The target was the SirA protein from Alphaproteobacteria.

Target sequence: MFQNFTSDFFIDITDDVCPMTFVKTKLLIEKMKSGQIIEIRLCGREPLDNVPRNLKEHGHELLCLERERGSLMPYGVHRLVVKKN

Starting antibody Fv, numbered sequentially along each chain: VH: EVQLVQSGAEVKKPGASVKVSCKASGYTFTDYEMHWVRQAPGQGLEWIGYIEPKYGKATYRRKFQGRVTMTADTSTSTVYMELSSLRSEDTAVYYCARIDEGDVIKSGLAYWGQGTLVTVSS VL: DVQVTQSPSSLSASVGDRVTITCRSSQSLLYTEDESFLSWYLHKPGKAPQLLIYEANKRGSGVPDRFSGSGSGTDFTLTISSLQPEDFATYYCQQVLEPPATFGQGTKVEIK

Structure prediction before any mutation:
Amino acid sequence: MFQNFTSDFFIDITDDVCPMTFVKTKLLIEKMKSGQIIEIRLCGREPLDNVPRNLKEHGHELLCLERERGSLMPYGVHRLVVKKN
Amino acid sequence: EVQLVQSGAEVKKPGASVKVSCKASGYTFTDYEMHWVRQAPGQGLEWIGYIEPKYGKATYRRKFQGRVTMTADTSTSTVYMELSSLRSEDTAVYYCARIDEGDVIKSGLAYWGQGTLVTVSS
Amino acid sequence: DVQVTQSPSSLSASVGDRVTITCRSSQSLLYTEDESFLSWYLHKPGKAPQLLIYEANKRGSGVPDRFSGSGSGTDFTLTISSLQPEDFATYYCQQVLEPPATFGQGTKVEIK
Repeated sequence: MFQNFTSDFFIDITDDVCPMTFVKTKLLIEKMKSGQIIEIRLCGREPLDNVPRNLKEHGHELLCLERERGSLMPYGVHRLVVKKN
Repeated sequence: EVQLVQSGAEVKKPGASVKVSCKASGYTFTDYEMHWVRQAPGQGLEWIGYIEPKYGKATYRRKFQGRVTMTADTSTSTVYMELSSLRSEDTAVYYCARIDEGDVIKSGLAYWGQGTLVTVSS
Repeated sequence: DVQVTQSPSSLSASVGDRVTITCRSSQSLLYTEDESFLSWYLHKPGKAPQLLIYEANKRGSGVPDRFSGSGSGTDFTLTISSLQPEDFATYYCQQVLEPPATFGQGTKVEIK
């Protein structure tokens, strides 16, 4: 659990469907500097599988992927924190 | 004891807005999502969305996007749902609801408010 | 979005009857090869919905054992083994795997 991260950027993609979820996230990360941190708010079976996997494959560091307690849905909203490498 | 107490019935004209409150007690307010569900007369249950009170962030069903706003006041343990640009088809009983307790994910809404009737008529 | 469809839309039954209601999901509701995330509710006019079954086959707190759920993946059944007078109501399934947490259209159980 990495609760001490101060994110430099934030994006909420809970309203998007793949591939737009990854496309929007990738475009924002491309504007970041190496070592900066982005927090991503996402949900759904497909985004929760695809977005973390694709960011890791593009060489970025996955710092955490966590869901709050007291959530109804296992694929409900998650907090994904990624460091650009 | 978990309790969800909602505000009273509302009568509104088309084009107006309504703000329904749901006051929570008997648990740590910021540990649980609060869901909103409605039922129009003669219709089934319809999920609207939910709010994460800890962060003040909400997720809405697409059909309500742009017309619904959910907020949370942690000092009063109260969630609000505001629906704007009201139409006659928004006439319904609106419920707030929370999952059961447990250490694992629970797949059911076990605690419900008493419901708030919102009537939209010209 | 995941859609869930109930069958039948309504039925008539007598006290003591065995009642079955089905719910079919447009996509699998399995999470990590384990539980299926489908819930069942009972709803009477003027009252809040009451959770009956969660995770397809687990009974909610205080729910009588005449209510049982079965099924996995896409096909689910709610069974009432011996219908009681208080069981005449509308029943809903809900998929709760991922947003939006859609309900079925409901099944009204009426007295014959």

All structures and binding effects described here were computed, not measured.

The first mutant combined heavy-chain p.Glu52Gln and p.Tyr55Arg in CDR-H2 and was predicted to bind better than the starting antibody. Glu52 had formed a salt bridge with target Arg41 but sat near the negative Glu68. Neutral Gln52 rested against Glu68 and hydrogen-bonded to the target's Arg69 backbone, while Arg55 lay near the like-charged target Arg79. Relief of repulsion at position 52 may have helped, although neither mutation was tested alone. This mutant became the template, the best design so far and the basis for further mutations.

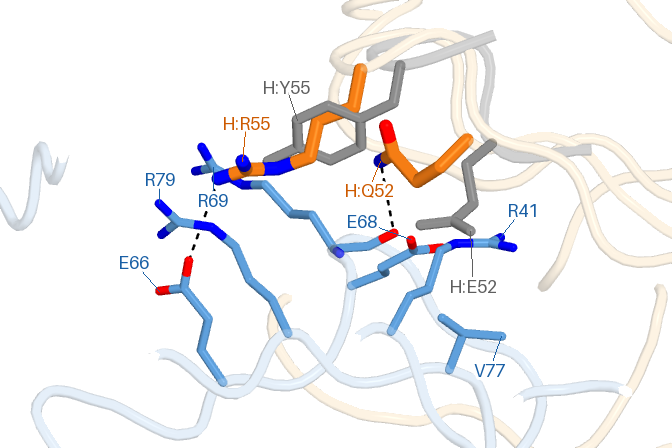
Heavy-chain p.Glu52Gln and p.Tyr55Arg, with old side chains gray, new ones orange, and target residues including Arg41, Glu68, Arg69 and Arg79 blue. These views use one predicted model apiece and draw its polar contacts as dashes; the text counts only contacts that most of the models share.

Heavy-chain p.Arg55Ser with p.Lys106Asp in CDR-H3 was predicted to bind about as well as the template, which was kept. Ser55 removed the positive charge near target Arg79 and only grazed Glu68, while position 106 stayed at the fringe of target Ser71 and Leu72. Neither side chain seemed to contribute much.

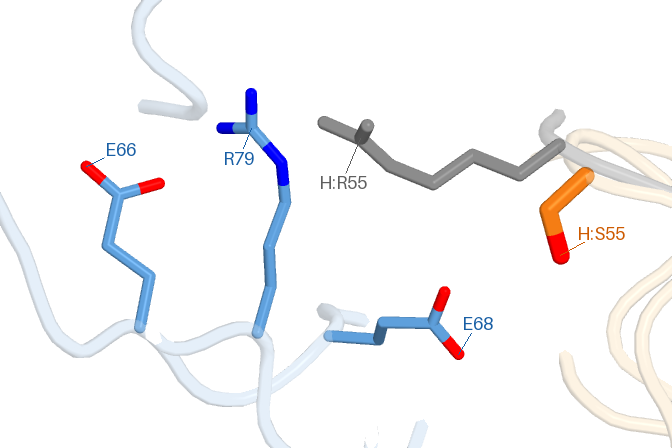
Heavy-chain p.Arg55Ser with target Glu66, Glu68 and Arg79.

Pairing heavy-chain p.Gln52Ser with light-chain p.Leu97Tyr in CDR-L3 made predicted binding far worse. The short serine scarcely reached target Glu68 and lost the bond to Arg69. Tyr97 kept the backbone hydrogen bond with target Tyr75 and leaned on Arg45, which lost its bond to light-chain Ser28. Either mutation could have been responsible.

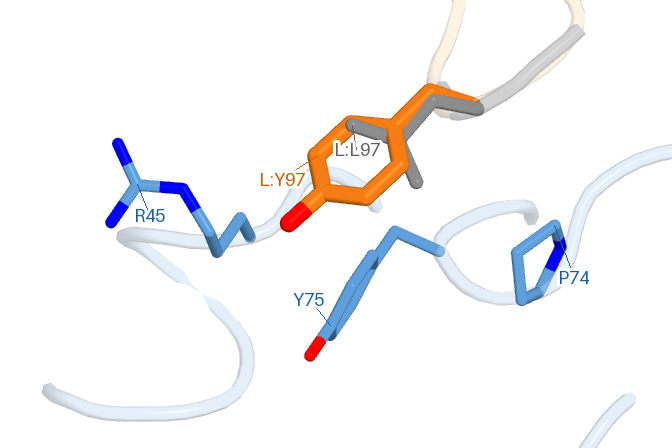
Light-chain p.Leu97Tyr with target Arg45, Pro74 and Tyr75.

Heavy-chain p.Gln52Ala, again with light-chain p.Leu97Tyr, was also predicted to bind far worse than the template. Alanine, lacking glutamine's reach and polar amide, made no lasting target contact. Tyr97 still lay against target Tyr75, but this time without the backbone hydrogen bond.

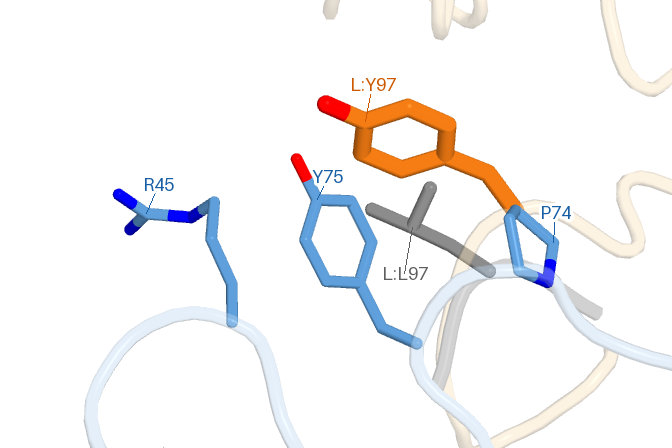
Target Arg45, Pro74 and Tyr75 around light-chain p.Leu97Tyr.

With heavy-chain p.His35Ile in CDR-H1 and p.Arg55Trp, the antibody was predicted to bind worse. His35 had rested against target Leu72, a contact isoleucine did not maintain, and the bulky Trp55 merely brushed target Glu68. Since position 55 had seemed tolerant of serine, the loss at Leu72 was the likelier cause.

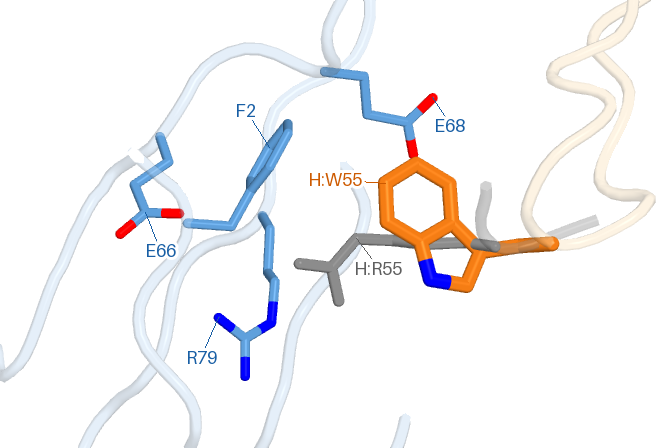
Heavy-chain p.Arg55Trp with target Phe2, Glu66, Glu68 and Arg79.

A mutant carrying heavy-chain p.Gln52Phe and light-chain p.Leu97Phe was predicted to bind far worse. Phe52 touched target Glu68, and Phe97 touched target Arg45 and Tyr75, but the hydrogen bonds to the Arg69 and Tyr75 backbones disappeared. The rings apparently found surface to cover at the expense of the polar fit.

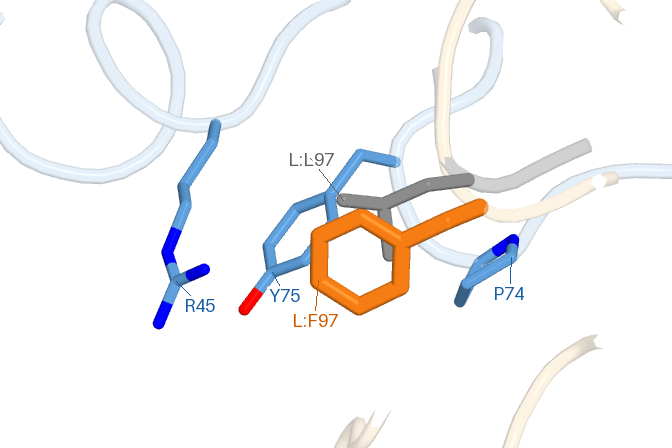
Light-chain p.Leu97Phe with target Arg45, Pro74 and Tyr75.

Heavy-chain p.His35Glu plus light-chain p.Leu97Asn gave far worse predicted binding. Asn97 preserved the contacts with target Tyr75 and added a hydrogen bond to Arg45, and Glu35 still met target Leu72. Those contacts did not explain the drop, although burying a carboxylate beside a leucine may have been costly.

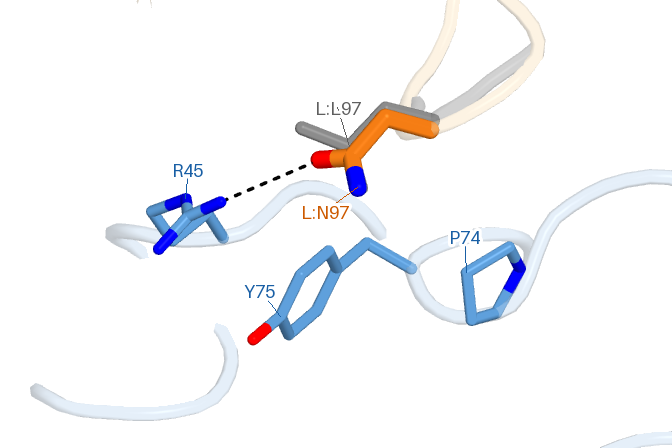
Light-chain p.Leu97Asn with target Arg45, Pro74 and Tyr75.

Heavy-chain p.Gly108Ile in CDR-H3 left predicted binding essentially unchanged and was not retained. Despite its size, isoleucine only skimmed target Leu72, as glycine had. Heavy-chain Gln52 traded its bond to target Arg69 for bonds to Glu68 and Ser71, and heavy-chain Tyr50 let go of target Val77, so gains and losses may have balanced.

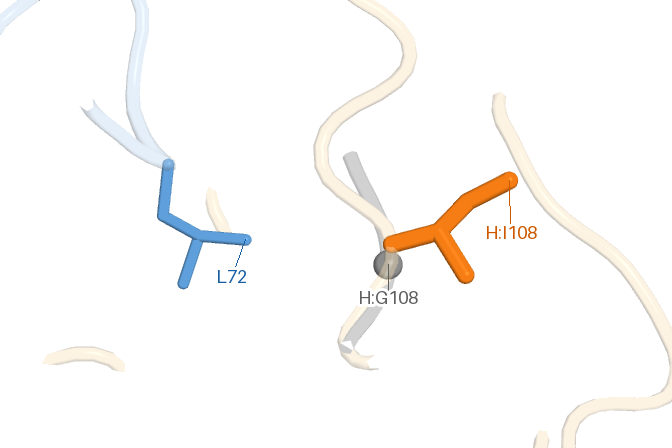
Heavy-chain p.Gly108Ile with target Leu72.

The heavy-chain p.Tyr50Phe mutant, altered in CDR-H2, was predicted to bind better and became the template. Removing the hydroxyl sacrificed a hydrogen bond to the target's Val77 backbone, but the ring stayed against Met73 and Val77, a nonpolar patch that plausibly suited phenylalanine. Heavy-chain Gln52 also switched its hydrogen bond from target Arg69 to Arg41, suggesting that the Arg69 bond was replaceable.

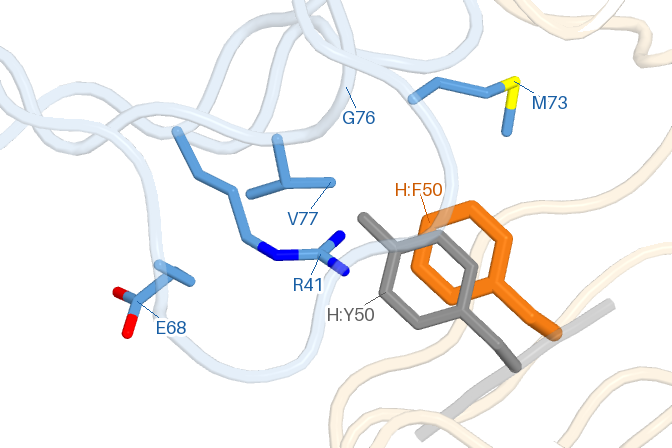
Heavy-chain p.Tyr50Phe with target residues including Arg41, Met73 and Val77.

Light-chain p.Phe37Tyr in CDR-L1 and p.Pro99Phe in CDR-L3 together made predicted binding far worse. Position 37 stayed against target Pro74. Pro99 had nestled among target Cys43, Met73 and Gly76, whereas phenylalanine reached only Met73. Heavy-chain Phe50 and Gln52 lost contacts too, suggesting a disturbance that spread across both chains.

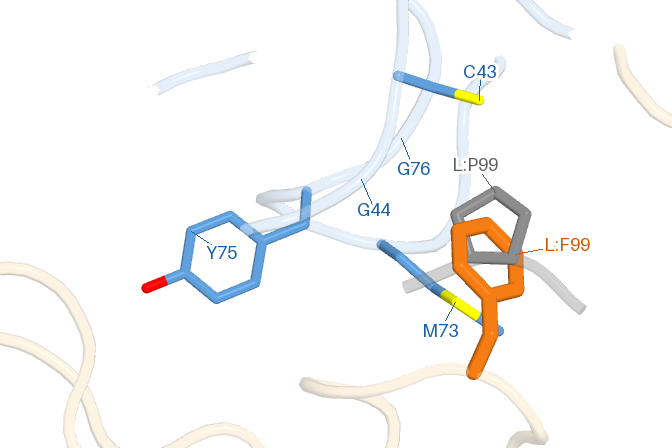
Light-chain p.Pro99Phe with target residues including Cys43, Met73 and Gly76.

On its own, light-chain p.Pro99Ser was predicted to bind far worse. Serine likewise kept only target Met73, and heavy-chain Phe50 came away from target Met73 and Val77. With both a large and a small replacement losing the same contacts, proline's compact, rigid ring probably mattered for loop shape as well as packing.

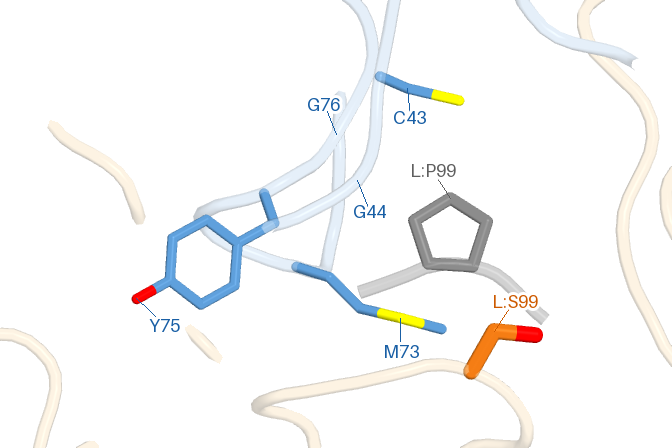
Light-chain p.Pro99Ser with target residues including Cys43, Met73 and Gly76.

Heavy-chain p.Glu33Gln in CDR-H1 and p.Thr59Tyr in CDR-H2 yielded a mutant predicted to bind better. Gln33 preserved glutamate's hydrogen bonds with target Gly70, Ser71 and Leu72 and added one to Glu68, to which an amide can donate hydrogen. Tyr59 gave up threonine's bond to target Arg41 but spread over Thr14, Cys43 and Val77. Either or both could have helped, and both entered the template.

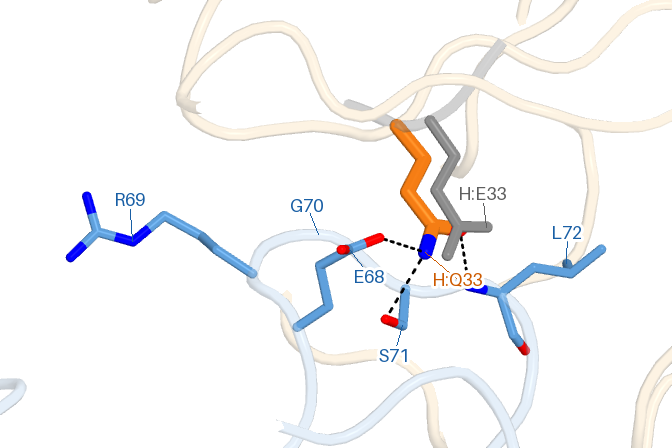
Heavy-chain p.Glu33Gln with target Glu68 through Leu72.

After heavy-chain p.Tyr32Phe in CDR-H1, predicted binding was about the same, and the template stood. Both rings made only glancing contact with target Arg69 and Gly70, so the hydroxyl seemed to have little role there.

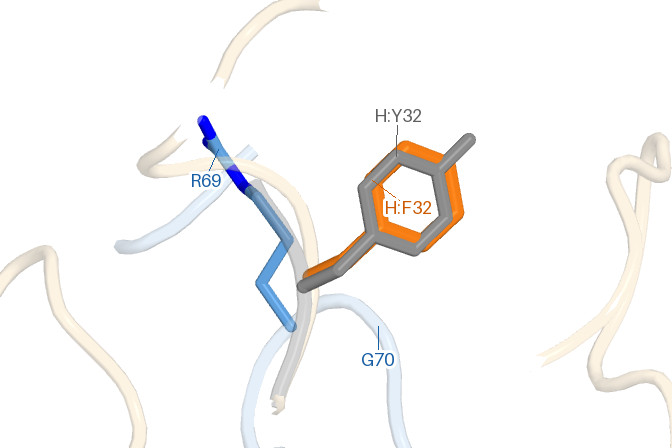
Heavy-chain p.Tyr32Phe with target Arg69 and Gly70.

Heavy-chain p.His35Val was predicted to bind worse. Valine fell short of target Leu72, and heavy-chain Gln33 lost its hydrogen bond to that residue's backbone. This single mutation echoed the earlier isoleucine mutant and supported the idea that histidine helped seat Leu72.

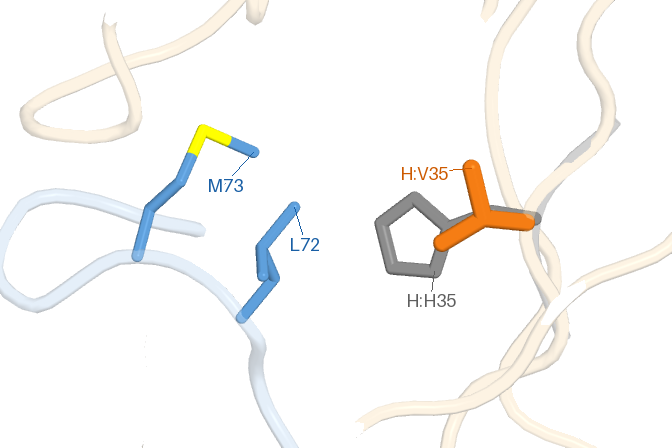
Heavy-chain p.His35Val with target Leu72 and Met73.

Combining heavy-chain p.Leu109Val in CDR-H3 with light-chain p.Leu97Pro led to far worse predicted binding. The complex could not be modelled reliably, leaving the new contacts unknown. In the template, Leu109 touched target Leu72, and Leu97 shared a backbone hydrogen bond with target Tyr75. Proline, which restricts the backbone and lacks an amide hydrogen, might have disrupted that pairing.

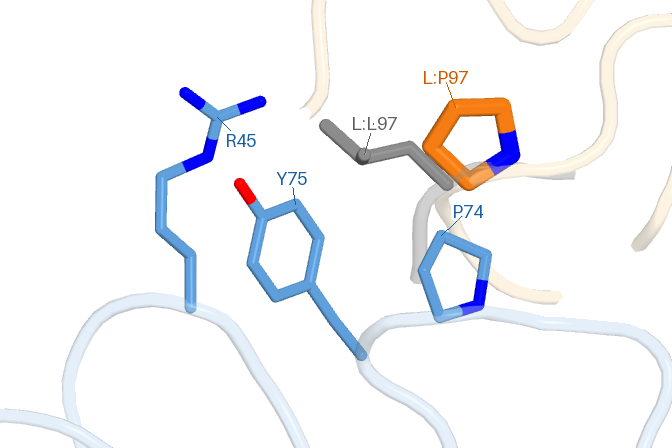
Light-chain p.Leu97Pro with target Arg45, Pro74 and Tyr75.

Light-chain p.Val96Met in CDR-L3 was predicted to bind far worse. Methionine touched target Leu72 as valine had, but heavy-chain Gln33 lost its hydrogen bonds with target Gly70 and Ser71. The longer side chain may have nudged the target loop out of alignment with the heavy chain.

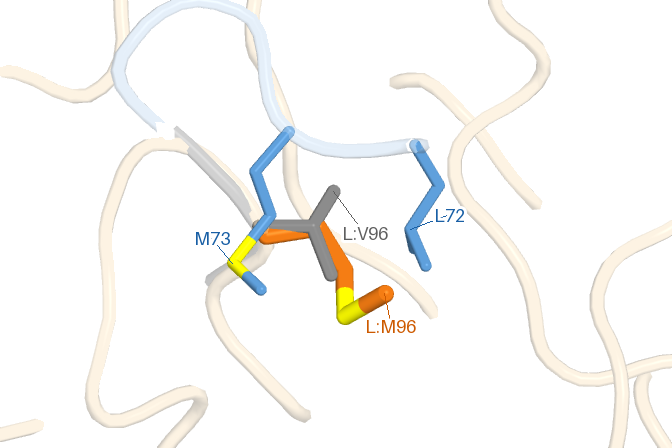
Light-chain p.Val96Met with target Leu72 and Met73.

When heavy-chain p.Leu109Val was joined by light-chain p.Gln94Val in CDR-L3, the mutant was predicted to bind worse. Leu109 had packed against target Leu72 and Gln94 had grazed it, but neither valine held a target contact. Shortening these side chains probably loosened the pocket around Leu72.

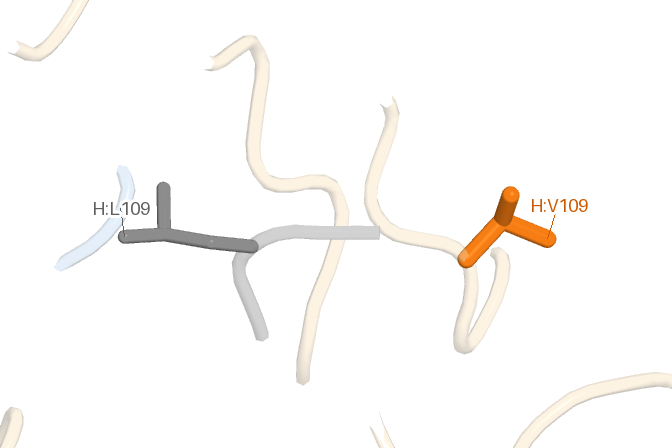
Heavy-chain p.Leu109Val, with the old binder overlaid on the new pose and no target residue near enough to draw.

Light-chain p.Leu97Ala was predicted to bind much like the template and was not adopted. Alanine lost leucine's packing against target Tyr75 but kept the backbone hydrogen bond, while light-chain Glu98 gained contact with Tyr75. The leucine side chain thus appeared dispensable, so earlier setbacks involving this position more likely reflected the particular replacements or their partner mutations.

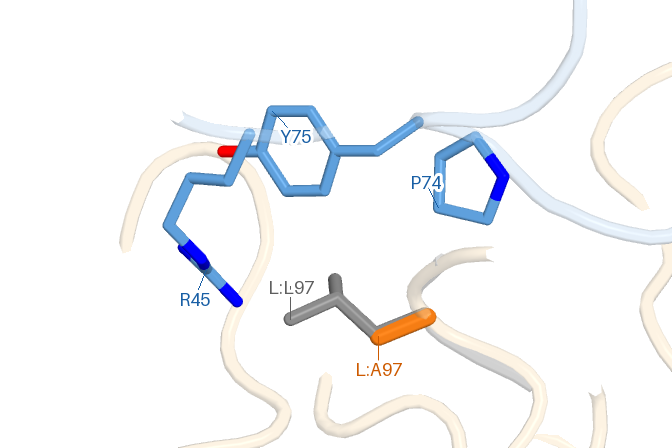
Light-chain p.Leu97Ala with target Arg45, Pro74 and Tyr75.

The best design overall carried heavy-chain p.Glu33Gln, p.Tyr50Phe, p.Glu52Gln, p.Tyr55Arg and p.Thr59Tyr, with the light chain unchanged. Its interface was modelled with confidence, and it was predicted to bind far better than the starting antibody.

Final sequence: VH: EVQLVQSGAEVKKPGASVKVSCKASGYTFTDYQMHWVRQAPGQGLEWIGFIQPKRGKAYYRRKFQGRVTMTADTSTSTVYMELSSLRSEDTAVYYCARIDEGDVIKSGLAYWGQGTLVTVSS VL: DVQVTQSPSSLSASVGDRVTITCRSSQSLLYTEDESFLSWYLHKPGKAPQLLIYEANKRGSGVPDRFSGSGSGTDFTLTISSLQPEDFATYYCQQVLEPPATFGQGTKVEIK

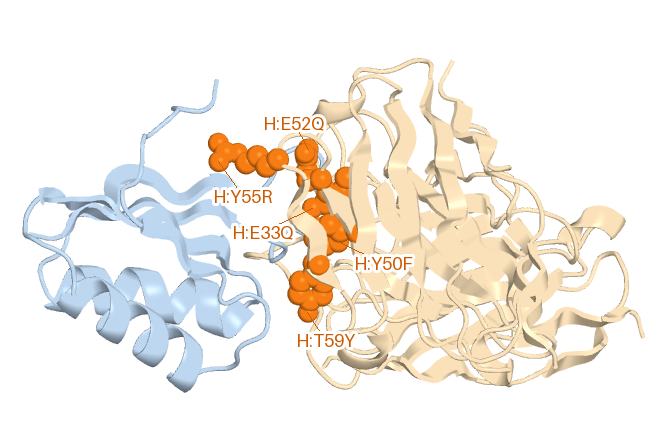
The final complex, with the target pale blue, the binder pale orange and side chains that differ from the start as orange spheres.

Taken together, the predictions favored a binder fitted closely to the target stretch from Glu68 to Val77. Target Leu72 was best enclosed by heavy-chain His35, Ile99 and Leu109 with light-chain Val96, a pocket where both shorter and longer replacements fared poorly. Near the acidic target Glu68, the preferred designs had neutral, hydrogen-bonding glutamines rather than glutamates at heavy-chain positions 33 and 52, although each arrived with another mutation. They also had aromatic rings at heavy-chain positions 50 and 59, with phenylalanine covering target Met73 and Val77 and tyrosine reaching Thr14, Cys43 and Val77.

On the light chain, the predictions favored keeping Pro99 against target Cys43, Met73 and Gly76, and a leucine or alanine at position 97 whose backbone paired with target Tyr75. Heavy-chain positions 32, 106 and 108 offered little with the residues tried. The clearest changes to avoid were replacing light-chain Pro99, lengthening light-chain Val96 and shrinking heavy-chain His35. Paired mutations also argued, less directly, against shortening heavy-chain Leu109, replacing heavy-chain Gln52, or placing an aromatic residue, asparagine or proline at light-chain position 97.